# Side-chain swaps in a nanobody against a Streptomyces protein

The target is an amidohydrolase-related domain-containing protein from Streptomyces.

Target sequence: MPNTTRVLLSGGPDWISIPAVWEVRSLEMDPKVKILCGNAYEHFEFSGSYSMHNGHRLPVYHWCRRTYVAE

Starting nanobody, numbered sequentially along the chain: QVQLVQSGGGLVQAGGSLRLSCAASVRNVIINLMGWYRQAPGKQRELVADIFSDGDTNYADSGKGRFTISRDNAKNTVYLQMNRLKPEDTAVYYCHAANFDDEPFLAWGQGTQVTVSS

Predicted starting complex, target first:
């Protein structure tokens, strides 16, 4: 069994095309997620809310900010 | 980073079919999630379908029953079979690949135009 939890990623500017369904190790281990996309990191954090997706109630993470790769 | 090479697409009459393919440029890694989003002019991107490495799938309602996603894990290649195409399926289709490891990443293909004429 994978040791991961599926979550929903929400928010961010319109030009951010990030899949809505993502995985984290657990809400406790990964309350914040930093996703590398191109030359930037997209930051999400657990919102405390849940939403239905394909019949499953999934934790929702909201977009916080973008940061750029320093090199 | 992972490069995604998309193929397929083009112009087709309503009721026709197309098959999209997308291959990731990695050898030693099975990609956790692969799939497609689409974007029509003046609209936000929307999920079409995606598939996890274990075969679990997600389909958007707009293509459910007409579209089938599949993947070949050995080739890190994902396929989208689109049947009974409608003019409202006209869009640029973007392949994506994502891993959820220590260093999570998302990669996108450059997009391919699908145009469905009435």
């Amino acid at each position: 069994m994978p040791n991961t939890t599926r979550v929903l990623l929400s928010g961010g500017p319109d030009w951010i095309s990030i899949p809505a369904v993502w995985e984290v190790r657990s809400l406790e281990m990964d309350p914040k997620v930093k996703i590398l996309c191109g030359n930037a990191y997209e930051h999400f954090e657990f919102s405390g809310s849940y939403s239905m997706h394909n019949g499953h109630r999934l934790p929702v993470y909201h977009w916080c900010r973008r940061t750029y790769v320093a090199e | 980073q992972v490069q995604l090479v998309q193929s397929g697409g083009g112009l087709v009459q309503a009721g026709g079919s197309l098959r999209l393919s997308c291959a990731a440029s990695v050898r030693n890694v099975i990609i956790n999630l692969m799939g497609w989003y689409r974007q029509a002019p003046g609209k936000q991107r929307e999920l079409v379908a995606d598939i996890f490495s274990d075969g679990d799938t997600n389909y958007a309602d707009s293509g459910k029953g007409r579209f089938t996603i599949s993947r070949d894990n050995a080739k890190n290649t994902v396929y989208l079979q689109m049947n009974r195409l409608k003019p409202e399926d006209t869009a640029v289709y973007y392949c994506h690949a994502a891993n959820f490891d220590d260093e999570p990443f998302l990669a996108w293909g450059q997009g391919t135009q699908v145009t469905v004429s009435s």

All structures, and all judgements of how a swap affects binding, are computed rather than measured.

## Step 1

Asn58Gln and Leu106Gly are applied to the starting nanobody, the first template. Asn58 hydrogen-bonds to target Asn54, while Leu106 in CDR3 rests against target Ile18, Pro19 and Cys37 and shares a backbone hydrogen bond with Leu36. The pair is predicted to weaken binding and is dropped. No reliable complex emerges; glycine may cost both nonpolar contact and backbone rigidity.

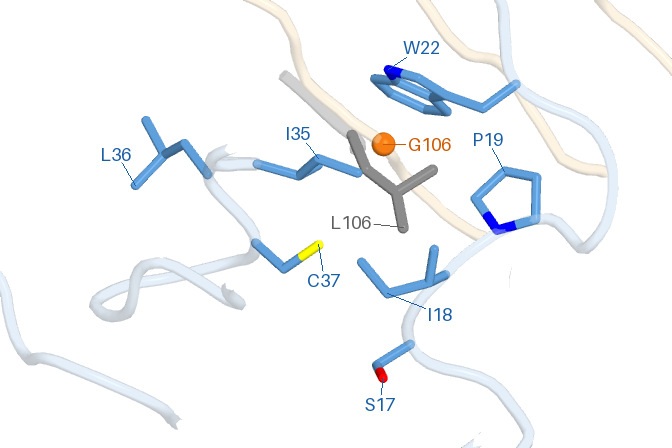
Leu106Gly (old side chain gray, new orange) near target Ile18, Pro19, Leu36 and Cys37 (blue). These views use one predicted model apiece and draw its polar contacts as dashes; the discussion ignores those that don't recur across predictions.

## Step 2

Asn58Ser alters the partner of target Asn54, and Phe100Val replaces a CDR3 ring lying against target Trp22 and Glu23. The variant ranks lower, so the template stays. Its placement is uncertain, but valine may be too small to cover the tryptophan.

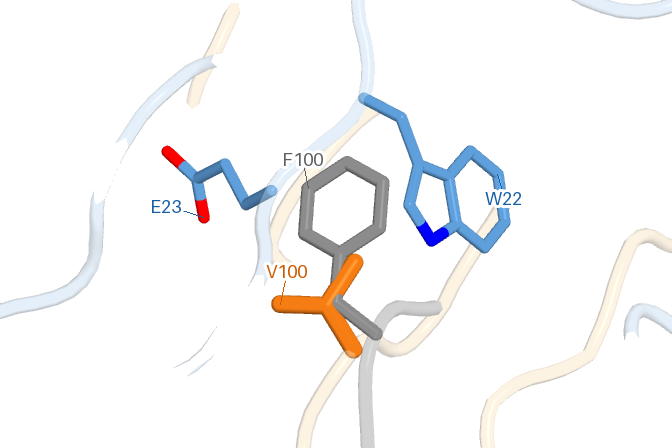
Phe100Val beside target Trp22 and Glu23.

## Step 3

The swaps are Phe52Glu, His96Leu, Asn99Phe and Phe100Ile. On the target, Phe52 meets Arg6, Val21 and Glu23, His96 meets Pro19, Asn99 grazes Trp22, and Phe100 covers Trp22 and Glu23. The set is predicted to be deleterious and is discarded. Without a dependable model, the loss of interface rings is only a possible cause.

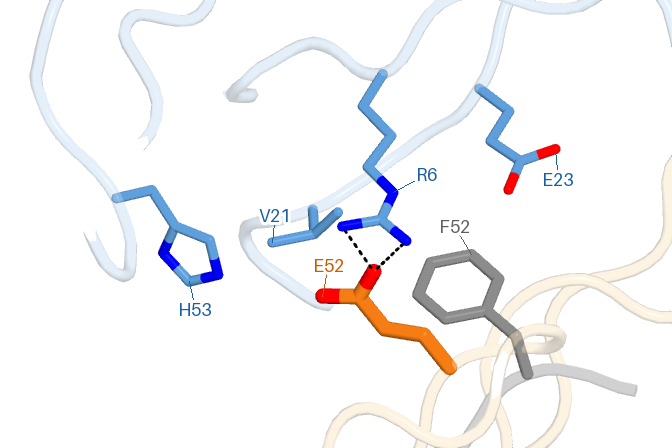
Phe52Glu among target Arg6, Val21, Glu23 and His53.

## Step 4

Val29Ile, Ile30Arg and Glu103Pro change residues without lasting target contact, and Leu106Ile changes the neighbor of target Ile18, Pro19 and Cys37. The combination is predicted to be neutral, and the template stands. Ile106 touches target Ile18, Pro19, Trp22 and Ile35 and keeps the Leu36 bond, suggesting that this nonpolar patch accepts other aliphatic shapes.

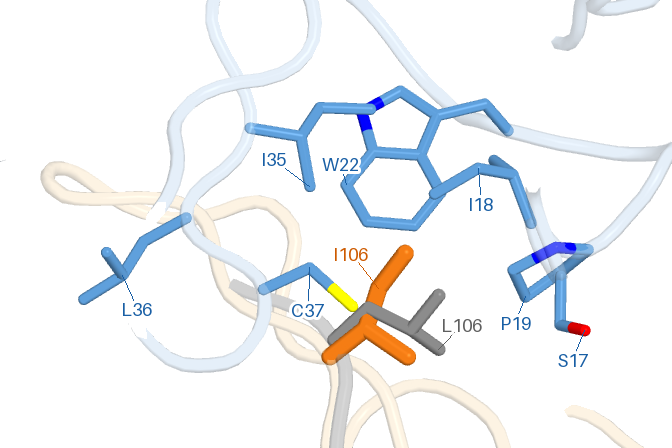
Leu106Ile with target Ile18, Pro19, Trp22 and Ile35.

## Step 5

Phe52Leu, Asp56Thr and Asn58Thr alter the CDR2 surface facing target Arg6, Val21, Glu23 and Asn54, while Phe100Leu alters the contact with target Trp22 and Glu23. The result is expected to be a weaker binder and is set aside. Its geometry is unresolved, though two rings are gone and threonine cannot reproduce Asp56's salt bridge to target Arg6.

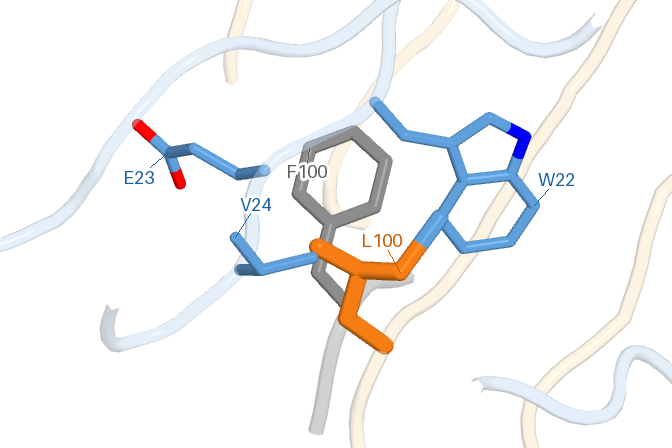
Phe100Leu near target Trp22, Glu23 and Val24.

## Step 6

Asp54Met, Asn58Lys, Pro104Leu and Leu106Ile come together. Binder Asp54 skims target Arg6, Asn58 bonds to target Asn54, and Pro104 and Leu106 pair with the backbone of target Leu36. This variant ranks lower and is not kept. It yields no trustworthy structure, but Leu106Ile is tolerated in step 4, so suspicion falls on the other swaps.

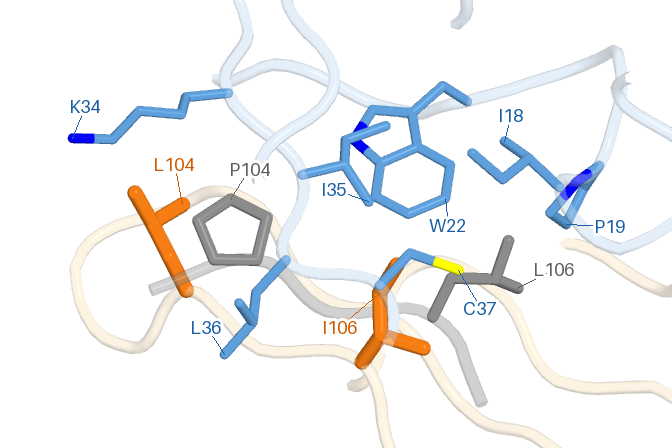
Leu106Ile and Pro104Leu along target Lys34 to Cys37.

## Step 7

Asn58Gly removes the side chain bonded to target Asn54, and Ala98Phe enlarges a residue against target Trp22. Binding is predicted to weaken, leaving the template in place. The binding mode is unclear; phenylalanine may crowd the tryptophan, or the missing hydrogen bond may matter.

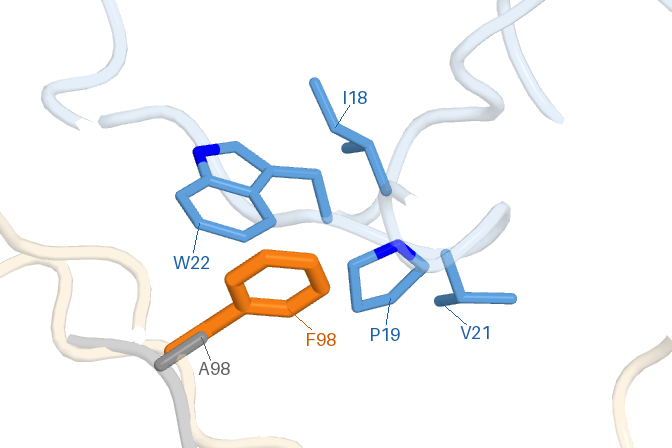
Ala98Phe, overlaid on the template's pose, near target Pro19, Val21 and Trp22.

## Step 8

Asn32Asp changes a CDR1 residue with no persistent target contact, and Asn99Val a CDR3 residue that brushes target Trp22. The pair is predicted to be beneficial and becomes the template. Neither position gains contacts, and binder Arg45 leaves target Ser17, so the contacts do not explain the gain.

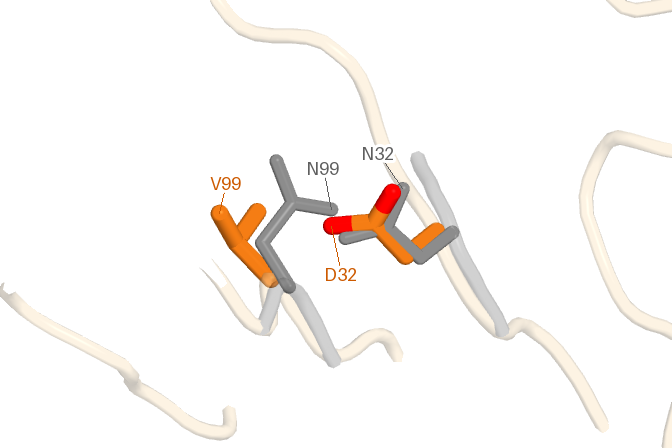
Asn99Val and Asn32Asp, with no target residue near enough to draw.

## Step 9

Asp101Ala removes a charge with no stable target partner, and Leu106Met replaces the side chain against target Ile18, Pro19 and Cys37. The variant is expected to be a stronger binder and is carried forward. Met106 keeps the bond to target Leu36 and reaches Trp15, Trp22, Ile35, Cys37 and Glu42. Binder Leu33 moves from target Pro19 to Val21, which binder Phe52 releases; Trp108 gains target Trp15, and Asp54 loses a salt bridge to target Arg6. Flexible methionine may fit the patch better, although the charge removal could also contribute.

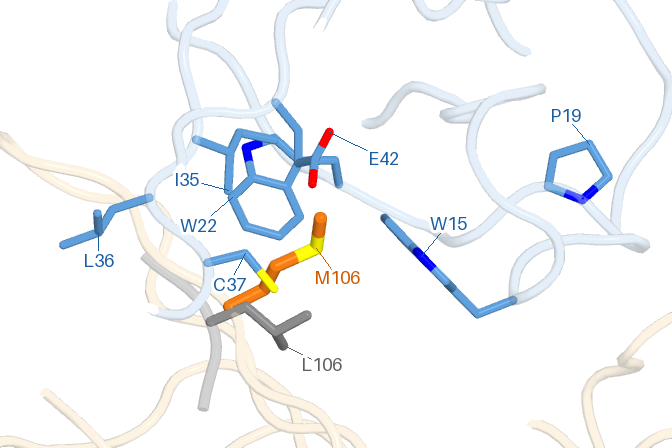
Leu106Met among target Trp15, Trp22, Ile35, Cys37 and Glu42.

## Step 10

The swaps are Leu33Ile, Asp56Thr, Pro104Glu and Phe105Leu. Leu33 touches target Val21, Asp56 ion-pairs with target Arg6, and Pro104 and Phe105 engage target Leu36 by backbone and ring, respectively. The set ranks far lower and is dropped. No credible pose results; losing the salt bridge or the ring could be responsible.

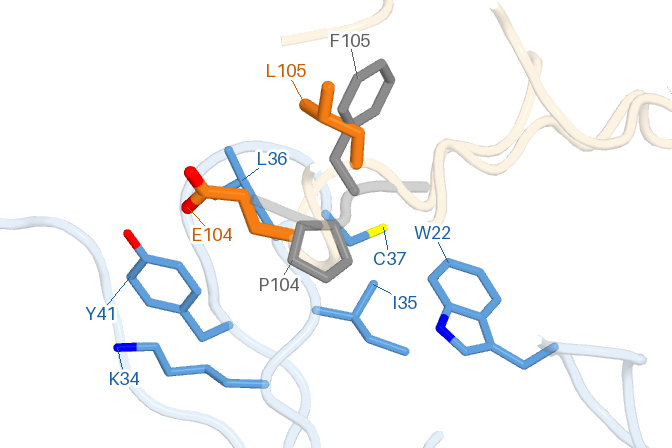
Pro104Glu and Phe105Leu, overlaid on the template's pose, near target Lys34, Leu36 and Tyr41.

## Step 11

Asp102Tyr, Glu103Leu, Pro104Asn and Phe105His rewrite part of CDR3. The two acids lack steady target partners, while Pro104 and Phe105 meet target Leu36. These swaps are predicted to strengthen binding greatly and enter the template.

Tyr102 now lies against target Arg25, and His105 against target Leu36. Asn104 retains the backbone bond, hydrogen-bonds to target Trp22 and touches Ile35, while binder Leu103 stays free. His96 and Trp108 pick up target Pro19 and Ser17, as Leu33 and Trp108 release target Val21 and Trp15. The added hydrogen bond and a ring beside arginine plausibly help, though no swap is isolated.

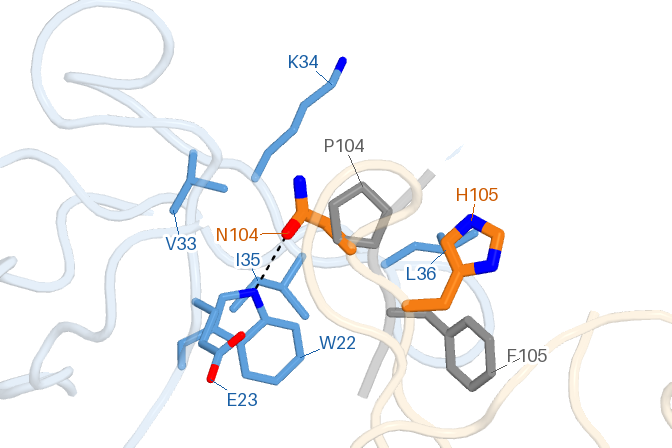
Pro104Asn and Phe105His with target Trp22, Ile35 and Leu36.

## Step 12

Asn28Thr and Ile31Phe alter CDR1 residues without sustained target contact. The pair is predicted to be deleterious and is not adopted. Neither new residue engages the target. Met106 gains target Trp15, but His96 and Trp108 lose target Pro19 and Ser17, hinting at an indirect effect.

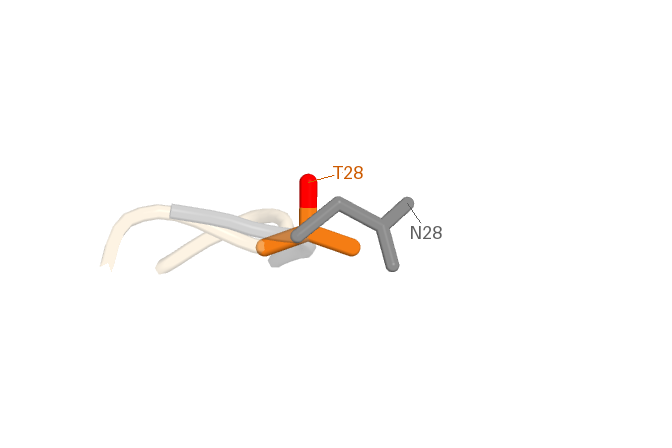
Asn28Thr, with the old binder overlaid on the new pose and no target residue in range.

## Step 13

This step combines His96Phe, Ala101Gln, Tyr102Leu and Asn104His. On the target, His96 touches Pro19, Ala101 meets Val24 and bonds to the Glu23 backbone, Tyr102 meets Arg25, and Asn104 engages Trp22, Ile35 and Leu36. A much weaker binder is expected, so the template stays. Phe96 and His104 largely preserve their predecessors' contacts, but Gln101 and Leu102 disengage and Met106 loses target Ile35. These losses probably outweigh new contacts elsewhere.

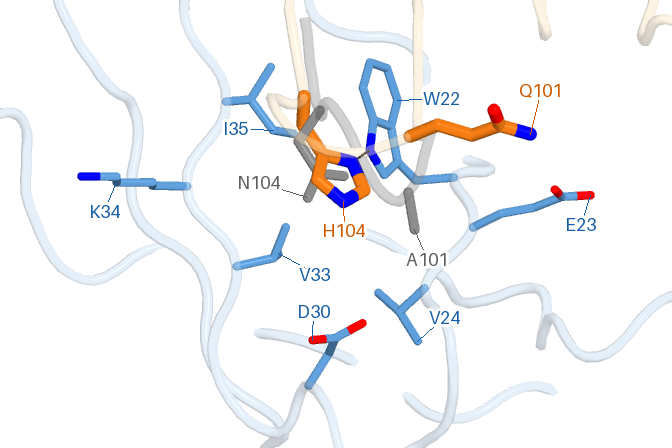
Asn104His and Ala101Gln near target Trp22, Glu23, Val24 and Val33.

## Step 14

Val99Ile, Phe100Leu and Asn104Thr change residues around target Trp22, and Tyr102Phe changes the ring against target Arg25. The variant ranks far lower and is discarded. It cannot be placed reliably; losing the Phe100 ring and Asn104 amide may loosen the hold on the tryptophan.

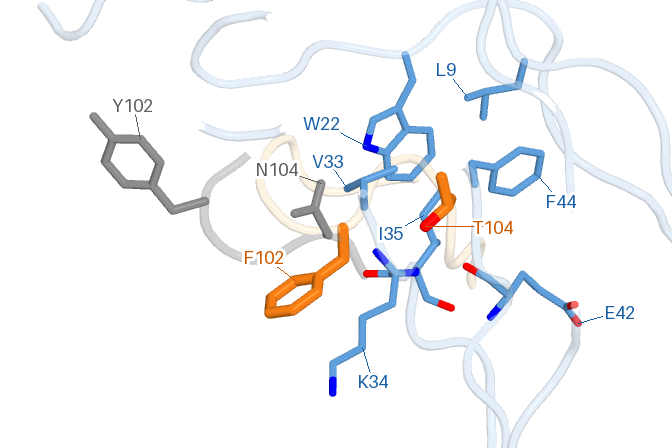
Asn104Thr and Tyr102Phe, overlaid on the template's pose, near target Trp22, Val33 and Ile35.

## Step 15

Val29Phe and Ile31Phe enlarge two CDR1 residues with no regular target contact. The pair is predicted to be strongly deleterious and is dropped. Contacts are unchanged and offer no explanation, though the added bulk might disturb the loop.

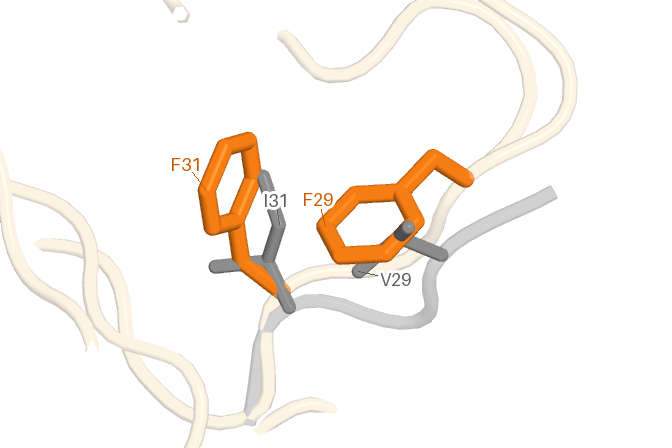
Val29Phe and Ile31Phe, with no target residue close enough to show.

## Step 16

Asn28Thr and Val29Phe are paired, again at CDR1 positions lacking target partners. Predicted binding is about the same, and the template is retained. Both remain off the interface, while binder Leu33 and Phe52 gain target Pro19 and Val21. This points to Ile31Phe as the likely liability in steps 12 and 15, although it is never tested alone.

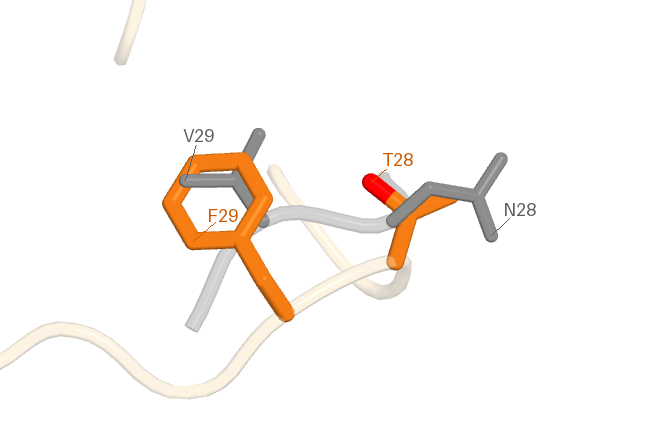
Asn28Thr and Val29Phe, with no target residue within drawing range.

## Step 17

Asn58Gly removes a marginal contact with target Asn54, while Phe100Leu, Ala101Ile and Tyr102Leu alter the stretch along target Trp22 to Arg25. Binding is predicted to weaken sharply, and the swaps are not kept. The pose is uncertain, but two rings disappear and branched isoleucine may hinder backbone pairing with target Glu23.

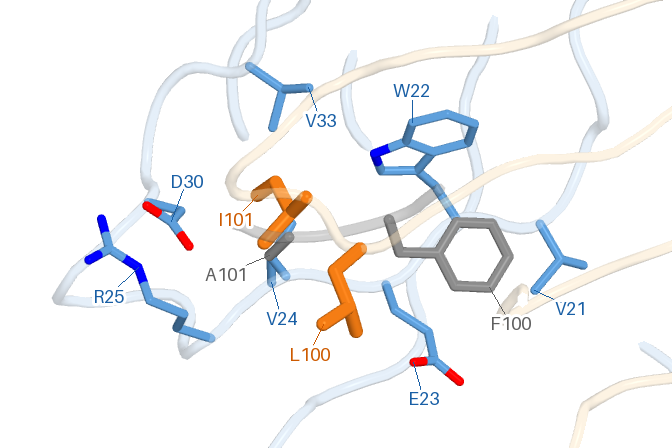
Ala101Ile and Phe100Leu along target Trp22 to Arg25.

## Step 18

The swaps are Phe52Leu, Asn58Gly, Ala101Phe and Asn104Lys. On the target, Phe52 touches Arg6, Asn58 grazes Asn54, Ala101 meets Glu23 and Val24, and Asn104 engages Trp22, Ile35 and Leu36. The variant ranks far lower and is set aside. The nanobody shifts, and Leu52 only brushes target Arg6. Phe101 touches target Thr4, Glu23 and Val24 without the backbone bond, and Lys104 keeps only its bond to target Leu36. The lost hydrogen bonds are a plausible cause.

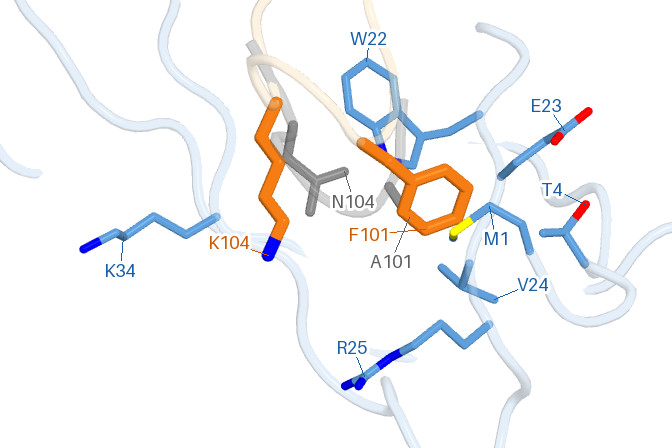
Ala101Phe and Asn104Lys near target Thr4, Trp22, Glu23 and Val24.

## What the target wants from a binder

The best design is the template from step 11, which ranks far higher than the start and has a confidently predicted interface. It carries Asn32Asp, Asn99Val, Asp101Ala, Asp102Tyr, Glu103Leu, Pro104Asn, Phe105His and Leu106Met.

Final sequence: QVQLVQSGGGLVQAGGSLRLSCAASVRNVIIDLMGWYRQAPGKQRELVADIFSDGDTNYADSGKGRFTISRDNAKNTVYLQMNRLKPEDTAVYYCHAAVFAYLNHMAWGQGTQVTVSS

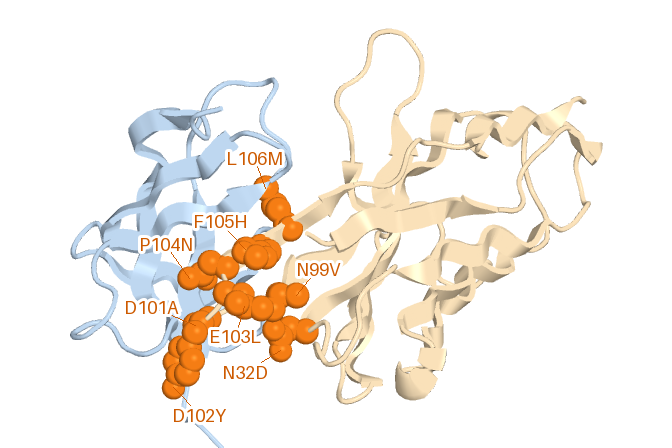
The final complex, with the target pale blue, the binder pale orange and the changed side chains as orange spheres.

The predictions favor an interface carried by CDR3, whose backbone pairs with target Glu23 through position 101 and with target Leu36 through 104 and 106. Around target Trp22, they favor a small residue at 98, an aromatic at 100, a compact hydrogen-bonding amide at 104 and a flexible nonpolar chain at 106. Alanine at 101 suits target Val24, and rings at 102 and 105 suit target Arg25 and Leu36. Binder Phe52 and His96 add support at target Arg6 and Pro19, as do Arg45 and Trp108 at target Ser17.

The predictions disfavor removing the rings at 52, 100 or 102, adding bulk at 31, 98 or 101, and placing glycine at 106. Every variant replacing Asn58 also ranks lower. Because the swaps always come in groups, each of these preferences remains an inference.